Antibody replacements at the THEM4 interface

The target was acyl-coenzyme A thioesterase THEM4 from Synergistales: MSLVKLQGTPSCLVCGNENNNPRSLGLNIFWDNESRCTSISFIPDESWCGYEGIVHGGLLAAIIDDAMAWSIKASDDDIYVTGKLTISFRRAVRSGEKYVAQGFLERKEGRRAYTSAVIKDEEGNTCVEGEAVFIRAK

The starting antibody Fv, with heavy (HC) and light (LC) chains each numbered sequentially, was: VH: QVQLVQSGAEVKKPGASVKVSCKAFGYTFTLYAMHWVRQAPGQGLEWVGWILAKSGRTNYAQKFQGRVTMTRDTSISTAYMELSRLRSDDTAVYYCARQKRGNPALDIWGQGTMVTVSS VL: DIQMTQSPSSVSASVGDRVTIACRASESVIYDLNWYQQRPGKAPQLLIYAAVILESGVPSRFSGSGSGTDFTLTINSLQPEDFATYYCQQWFTTPLTFGGGTKLEIK

Here is the predicted structure of the unmutated complex.
Amino acid sequence: MSLVKLQGTPSCLVCGNENNNPRSLGLNIFWDNESRCTSISFIPDESWCGYEGIVHGGLLAAIIDDAMAWSIKASDDDIYVTGKLTISFRRAVRSGEKYVAQGFLERKEGRRAYTSAVIKDEEGNTCVEGEAVFIRAK
Amino acid sequence: QVQLVQSGAEVKKPGASVKVSCKAFGYTFTLYAMHWVRQAPGQGLEWVGWILAKSGRTNYAQKFQGRVTMTRDTSISTAYMELSRLRSDDTAVYYCARQKRGNPALDIWGQGTMVTVSS
Amino acid sequence: DIQMTQSPSSVSASVGDRVTIACRASESVIYDLNWYQQRPGKAPQLLIYAAVILESGVPSRFSGSGSGTDFTLTINSLQPEDFATYYCQQWFTTPLTFGGGTKLEIK
Repeated sequence: MSLVKLQGTPSCLVCGNENNNPRSLGLNIFWDNESRCTSISFIPDESWCGYEGIVHGGLLAAIIDDAMAWSIKASDDDIYVTGKLTISFRRAVRSGEKYVAQGFLERKEGRRAYTSAVIKDEEGNTCVEGEAVFIRAK
Repeated sequence: QVQLVQSGAEVKKPGASVKVSCKAFGYTFTLYAMHWVRQAPGQGLEWVGWILAKSGRTNYAQKFQGRVTMTRDTSISTAYMELSRLRSDDTAVYYCARQKRGNPALDIWGQGTMVTVSS
Repeated sequence: DIQMTQSPSSVSASVGDRVTIACRASESVIYDLNWYQQRPGKAPQLLIYAAVILESGVPSRFSGSGSGTDFTLTINSLQPEDFATYYCQQWFTTPLTFGGGTKLEIK
């Protein structure tokens, strides 16, 4: 099976579950062995919006941060925390529409993991791009 | 309890219109999209479209574009689907179905409304 | 539009059997694939979403597998209440499309 469901973190705002975090988005994260990336299919509801119909950029940042964190966890059991996150918003992400977030581990240097992410719409257009440096916790 | 309750069966002639209602209970109506799916007798399921309960924004299957109108009344937590210029092959059970929060799935379904189009 | 093909169109099995139902998409839907159960005269009910995730309250004898274009619903230890028609449905893109259904008859 090329796609593997990752367990998630029960209390996480993004990938948690209702029993451990009733405010979680409840999203499911998969690892794609062929593409070597994490994948999150999601449809924002209208409670995710800043301006009506437009998803808050902060929530998109949270989603790609989680996708990138799990791209590290796919090959490394150590705990990493976000050190720096840089995001570019290319196209509006709208409530009711279907999107996929993907996270990639690019390289590791000492205690640092360098990652990237995208959110794509149904047509494959890039709506959000991101990169982050994660730091291994002691 | 979470449930969707639809209006009763309708019998229509070709060329007429029908409006089916779907009342939501037990959850915050405006947080969810509502979908409409139909099933002709002895046949499979066919997606008609969705409406966002809060904004009223819609997305219709191309097949129904120009004939279907989806609306809602948030004060009574009710979604509506109107299909115009009916023809005999519109005879089906019409279901409303709630979109699962954040995920692409339909988790709660109404009981269905039979619409029969005959001359 | 993405066409969904189910096989077999019907299957007969005995209580306690293991049954598998196949679903094929005309193009990759990655894992955006759901399974619904429809008992005679009733509305569909969600069984599995995202190919492999069991909906809350669904018995553990149901499972889903597959990704891309080929998916399988498995029922372990078939029970009398599993007599129903099963539909797969893709949500990779609109329009949402369903398989033609698989009718499960219990001997």

Every structure here, and every rise, fall or lack of change in binding, was computed rather than measured.

1. With HC N103→Q, computed binding went up. In CDR-H3, the longer amide kept the hydrogen bonds to target N28 and the G26 backbone. The benefit may have arisen elsewhere, as LC I30 now rested against target V100 and LC S67 hydrogen-bonded to the backbone of target M1 and L3. This design became the template.

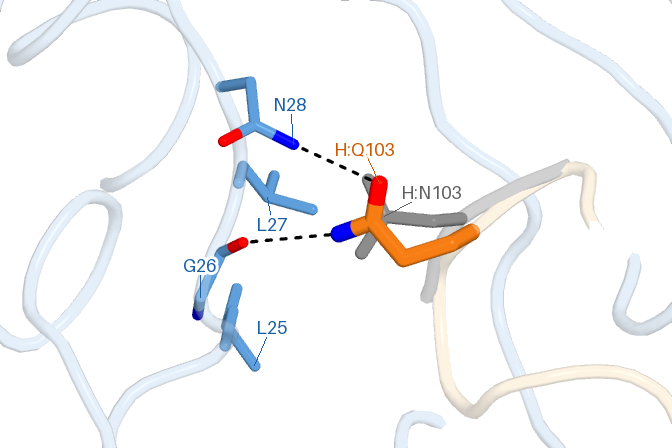
HC N103→Q is shown near target G26 and N28, with the old side chain gray, the new one orange and target residues blue. Here and below, any dashes link polar atoms that lie close in one sampled model; some don't hold up in repeat predictions, and the text doesn't count them.

2. LC I53→D sent computed binding sharply down. This CDR-L2 isoleucine had packed against target K5 and N28. The design yielded no reliable bound structure, so it was only an inference that nonpolar bulk mattered more here than an opposite charge near the lysine. The template stayed.

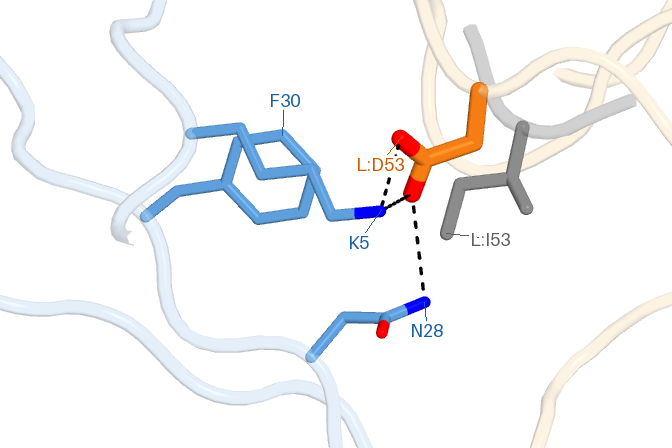
LC I53→D is shown with target K5, N28 and F30.

3. Computed binding went far down with LC T94→I. In CDR-L3, threonine had hydrogen-bonded to target E122 through both backbone and side chain. Isoleucine, which lacks a hydroxyl, only grazed that glutamate, and the HC S55 backbone bond to target E46 was among the losses elsewhere. The acid seemed to need a polar partner, and threonine was kept.

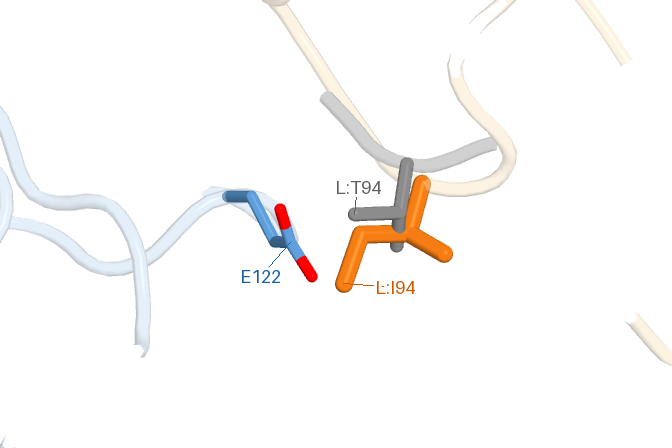
LC T94→I is shown beside target E122.

4. After LC I30→G, computed binding went down. The CDR-L1 isoleucine had covered target V100, whereas glycine merely brushed target L3, and LC S67 lost its bond to the backbone of that leucine. Lost hydrophobic contact was a likely cause, and the replacement was dropped.

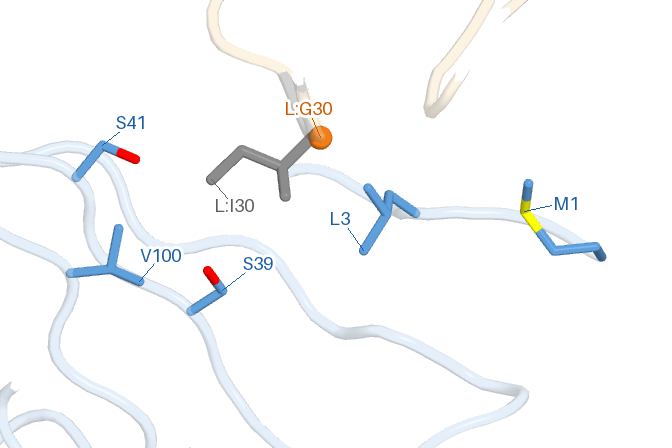
LC I30→G is shown with target L3, S39, S41 and V100.

5. HC G102→V left computed binding about the same. This CDR-H3 position kept its backbone-to-backbone hydrogen bond with target I43. Valine added packing against target L27 and W48, while HC L52 lost its contact with target S95, perhaps offsetting the gain. The template kept glycine.

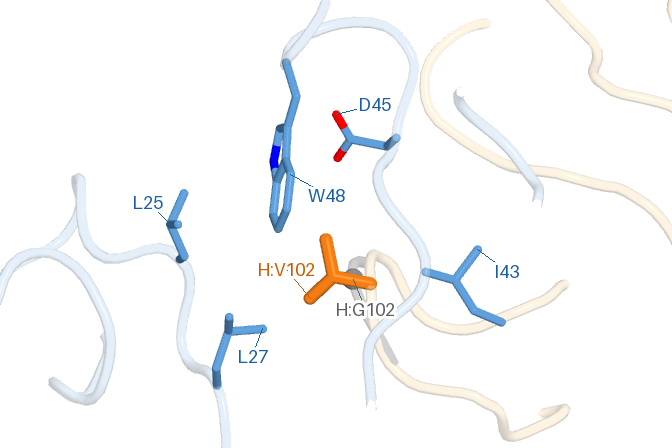
HC G102→V is shown with target L27, I43 and W48.

6. HC K54→S drove computed binding steeply down. The CDR-H2 lysine had lain against target E46 and bonded to it through the backbone. Serine still touched the glutamate but bonded through its hydroxyl instead, while HC L52 packing and the HC S55 backbone bond to the same residue disappeared. The loop's collective grip apparently mattered more than the new bond, and lysine stayed.

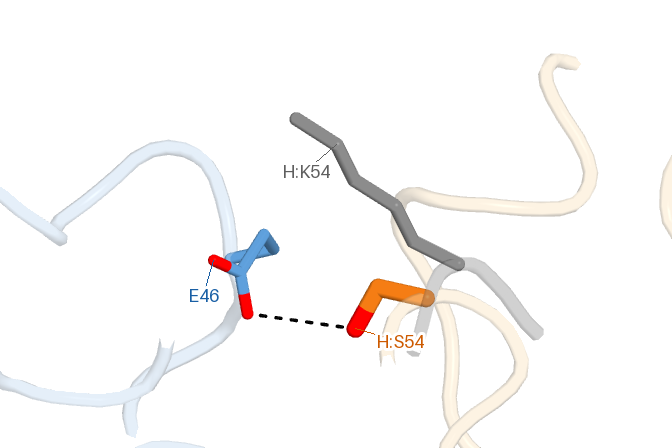
HC K54→S is shown beside target E46.

7. With LC I53→Y, computed binding went down by a wide margin. Tyrosine kept the contacts with target K5 and N28 and added F30. However, LC I30 left target V100, and LC S67 lost its bonds to target M1 and L3. The larger ring may have displaced the light chain, and it was not carried forward.

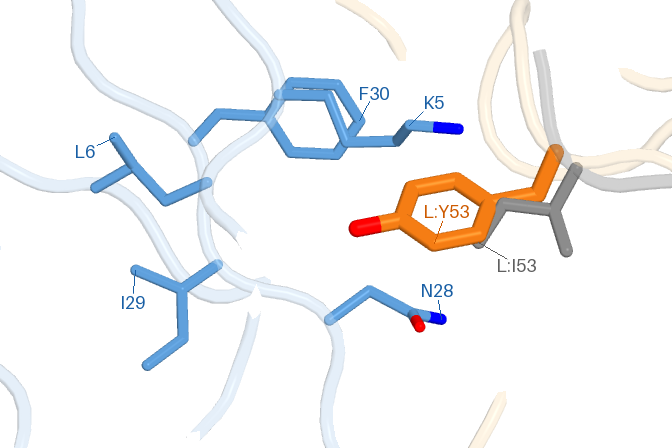
LC I53→Y is shown with target K5, N28 and F30.

8. The combination HC K54→R/LC V52→Y/LC W91→S took computed binding far down. The original residues had contacted target E46, K5 and F30, and I43 and K98, respectively. This design could not be placed on the target with confidence, so the loss could not be traced to any one replacement. None was kept.

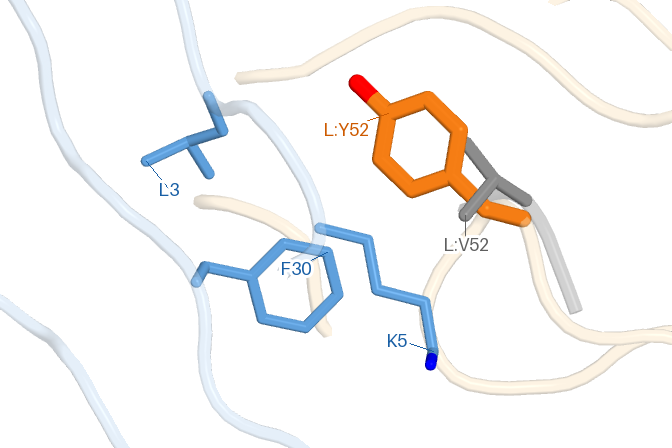
LC V52→Y is shown with target L3, K5 and F30.

9. Computed binding went down heavily for HC G102→I/LC D32→Q/LC I53→D, again without a dependable complex. Glutamine removed the charge with which LC D32 had formed a salt bridge to target K98. Yet LC I53→D had been very damaging alone, so the cost of the other replacements remained unknown. The template stood.

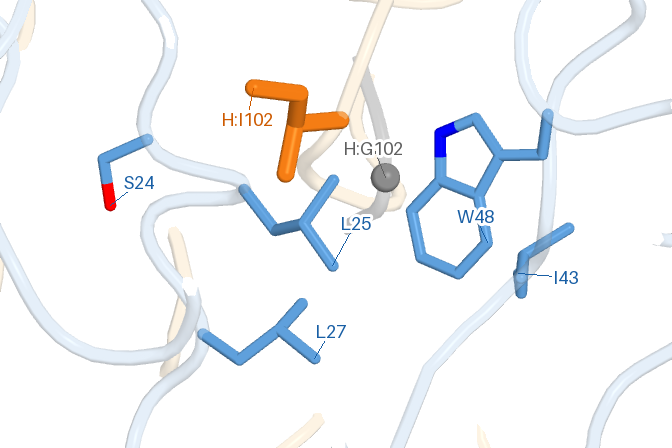
HC G102→I is shown with target L27, I43 and W48.

10. With HC T30→D, computed binding held roughly level. Both threonine and aspartate only skimmed target E46, suggesting that this CDR-H1 position was peripheral. LC S67 lost its bonds to target M1 and L3 at no evident cost. The replacement was not adopted.

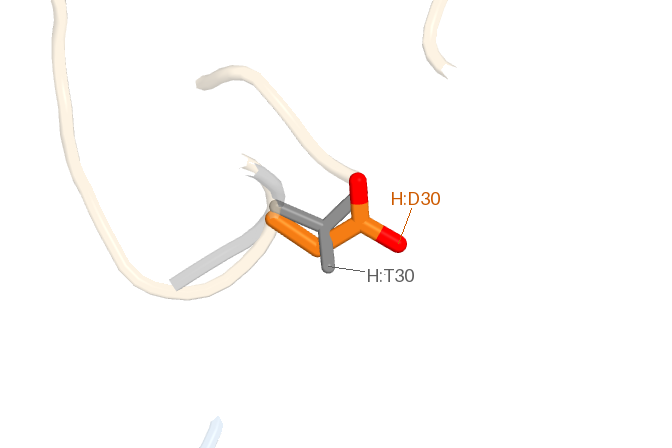
HC T30→D is shown with no target residue near enough to draw.

11. HC L31→Q/HC S55→A/LC Y49→I brought computed binding sharply down. Alanine gave up the serine's backbone and hydroxyl bonds to target E46, while the other two positions had made only marginal contact. That made HC S55→A a plausible cause, although it was not isolated and light-chain packing against target K5 and V100 also disappeared. The design was set aside.

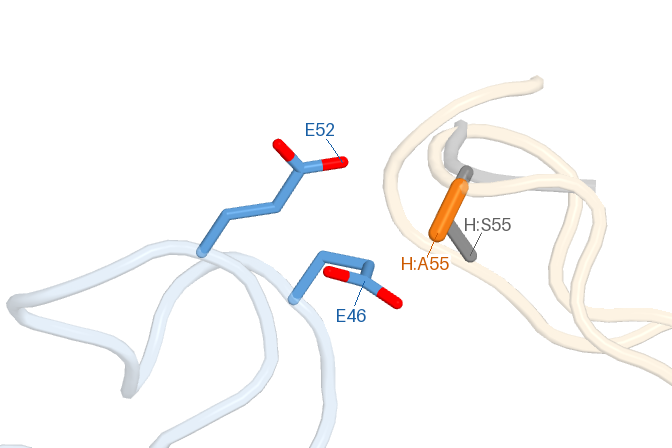
HC S55→A is shown with target E46 and E52.

12. After HC R57→S, computed binding went a long way down. Despite lying near the like charge of target R94, this CDR-H2 arginine had formed a salt bridge with target E97 and a hydrogen bond to the S95 backbone. Serine was probably too short to substitute, though no trustworthy structure emerged to check this. Arginine remained.

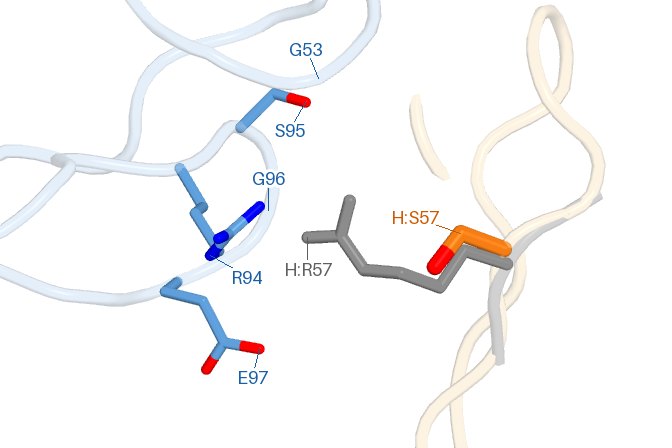
HC R57→S is shown with target R94, S95 and E97.

13. Computed binding went up with LC T93→K. In CDR-L3, lysine kept the packing against target E122 but lost the threonine's hydrogen bond, and LC S67 lost its bonds to target M1 and L3. The contacts did not explain the gain. Attraction to the glutamate was possible, although no salt bridge appeared. This design became the template.

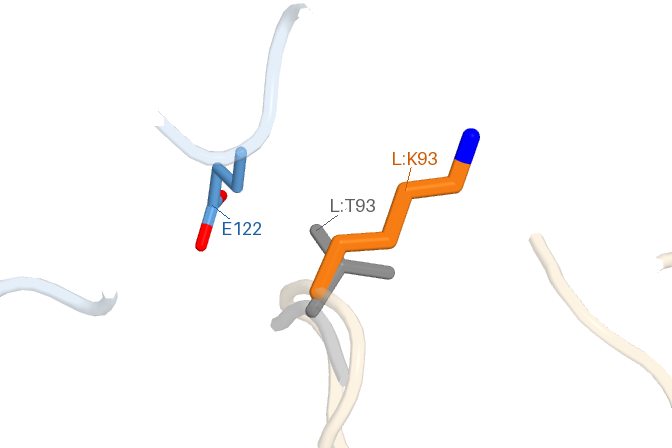
LC T93→K is shown beside target E122.

14. With HC A53→G/HC P104→A/LC Y31→S, computed binding went up. All three side chains shrank. Glycine came just within reach of target E46, and alanine kept little of the proline's contact with target I43. Serine still touched target F30 but gave up the tyrosine's contacts with target L3, S39 and S41. Elsewhere, HC Q103 lost its hydrogen bonds and LC V52 left target F30. In exchange, LC W91 settled against target S41 and K98, and LC S67 regained its bond to target L3. Less bulk may have allowed a better fit, but no single replacement could be credited. All three entered the template.

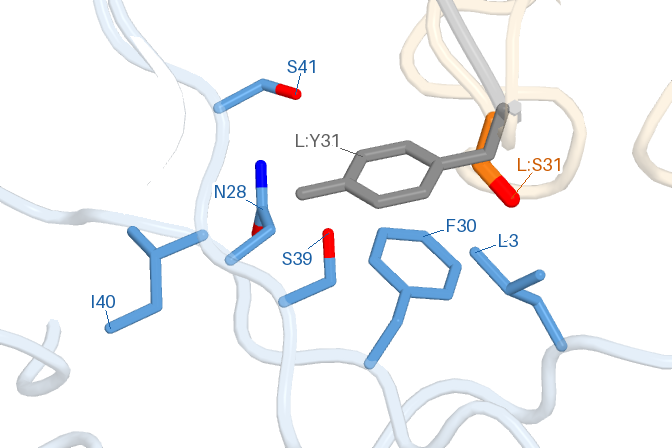
LC Y31→S is shown with target L3, F30, S39 and S41.

15. HC S55→G/HC R101→K/LC S31→F moved computed binding down. Phenylalanine extended the packing from target F30 to L3 and V4. However, glycine lost the bonds to target E46, and lysine, though still positive, reproduced neither the arginine's salt bridge to target D45 nor its bond to S47. These polar losses may have outweighed the added packing, and the template was unchanged.

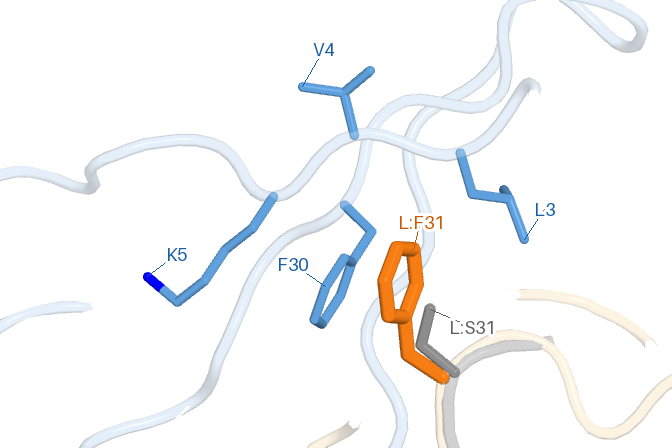
LC S31→F is shown with target L3, V4 and F30.

16. Computed binding went steeply down with HC S55→D/HC R101→D/LC F92→M. Methionine preserved the backbone bond to target K98, but the aspartates put negative charges beside target E46 and D45, where hydrogen bonds and a salt bridge had been. Neighbouring CDR-H2 contacts with target E46 and G96 were also lost. Repulsion was the likeliest explanation, though untested alone, and the design was discarded.

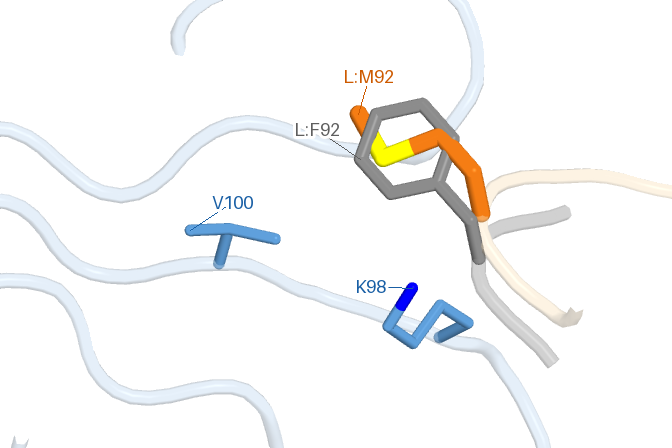
LC F92→M is shown with target K98 and V100.

17. LC D32→E pushed computed binding far down. The longer CDR-L1 acid kept the hydrogen bond to target S41 but lost the salt bridge to K98, and LC W91 lost its hold on both residues. Restored bonds from HC R57 and HC Q103 did not compensate. Side-chain length seemed critical even with the charge conserved, and aspartate was retained.

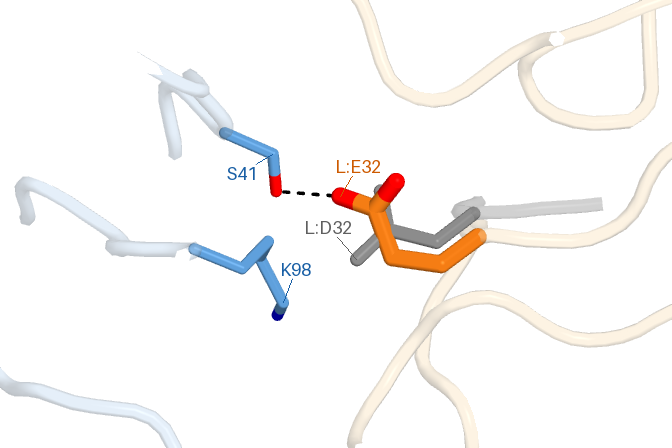
LC D32→E is shown with target S41 and K98.

Design 14 was the best overall, carrying HC A53→G/HC N103→Q/HC P104→A/LC Y31→S/LC T93→K. Its computed binding was far above that of the starting antibody, and its interface was predicted with confidence.

Its sequence was: VH: QVQLVQSGAEVKKPGASVKVSCKAFGYTFTLYAMHWVRQAPGQGLEWVGWILGKSGRTNYAQKFQGRVTMTRDTSISTAYMELSRLRSDDTAVYYCARQKRGQAALDIWGQGTMVTVSS VL: DIQMTQSPSSVSASVGDRVTIACRASESVISDLNWYQQRPGKAPQLLIYAAVILESGVPSRFSGSGSGTDFTLTINSLQPEDFATYYCQQWFKTPLTFGGGTKLEIK

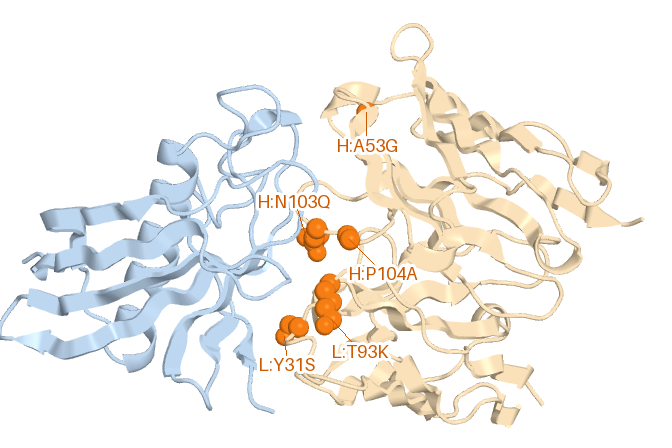
The whole final complex is shown with the target pale blue, the antibody pale orange and side chains that differ from the start as orange spheres.

Against this target, the predictions favored well-placed partners for charged surface residues. On the heavy chain, that meant lysine at HC 54 and a small hydroxyl side chain at HC 55 for target E46, arginine at HC 101 for target D45 and S47, and a long arginine at HC 57 to reach the backbone of target S95. On the light chain, it meant a short acid at LC 32 for target S41 and K98, with lysine at LC 93 and a hydrogen-bonding threonine at LC 94 beside target E122.

Around these, they favored moderate hydrophobic bulk, with isoleucines at LC 30 and LC 53 against target V100 and K5. Further packing came from LC W91 over target S41, I43 and K98, and from HC W50 and HC L52 at target G96. Glutamine was preferred to asparagine at HC 103, and small residues at HC 53, HC 104 and LC 31 were favored as a set. Either glycine or valine at HC 102 maintained the backbone bond to target I43.

The predictions disfavored designs that loosened the grip on target E46 or put acids at HC 55 and HC 101. They also argued against lengthening LC D32, removing the side chain of LC I30 or the hydroxyl of LC T94, and placing an acid or a large ring at LC 53.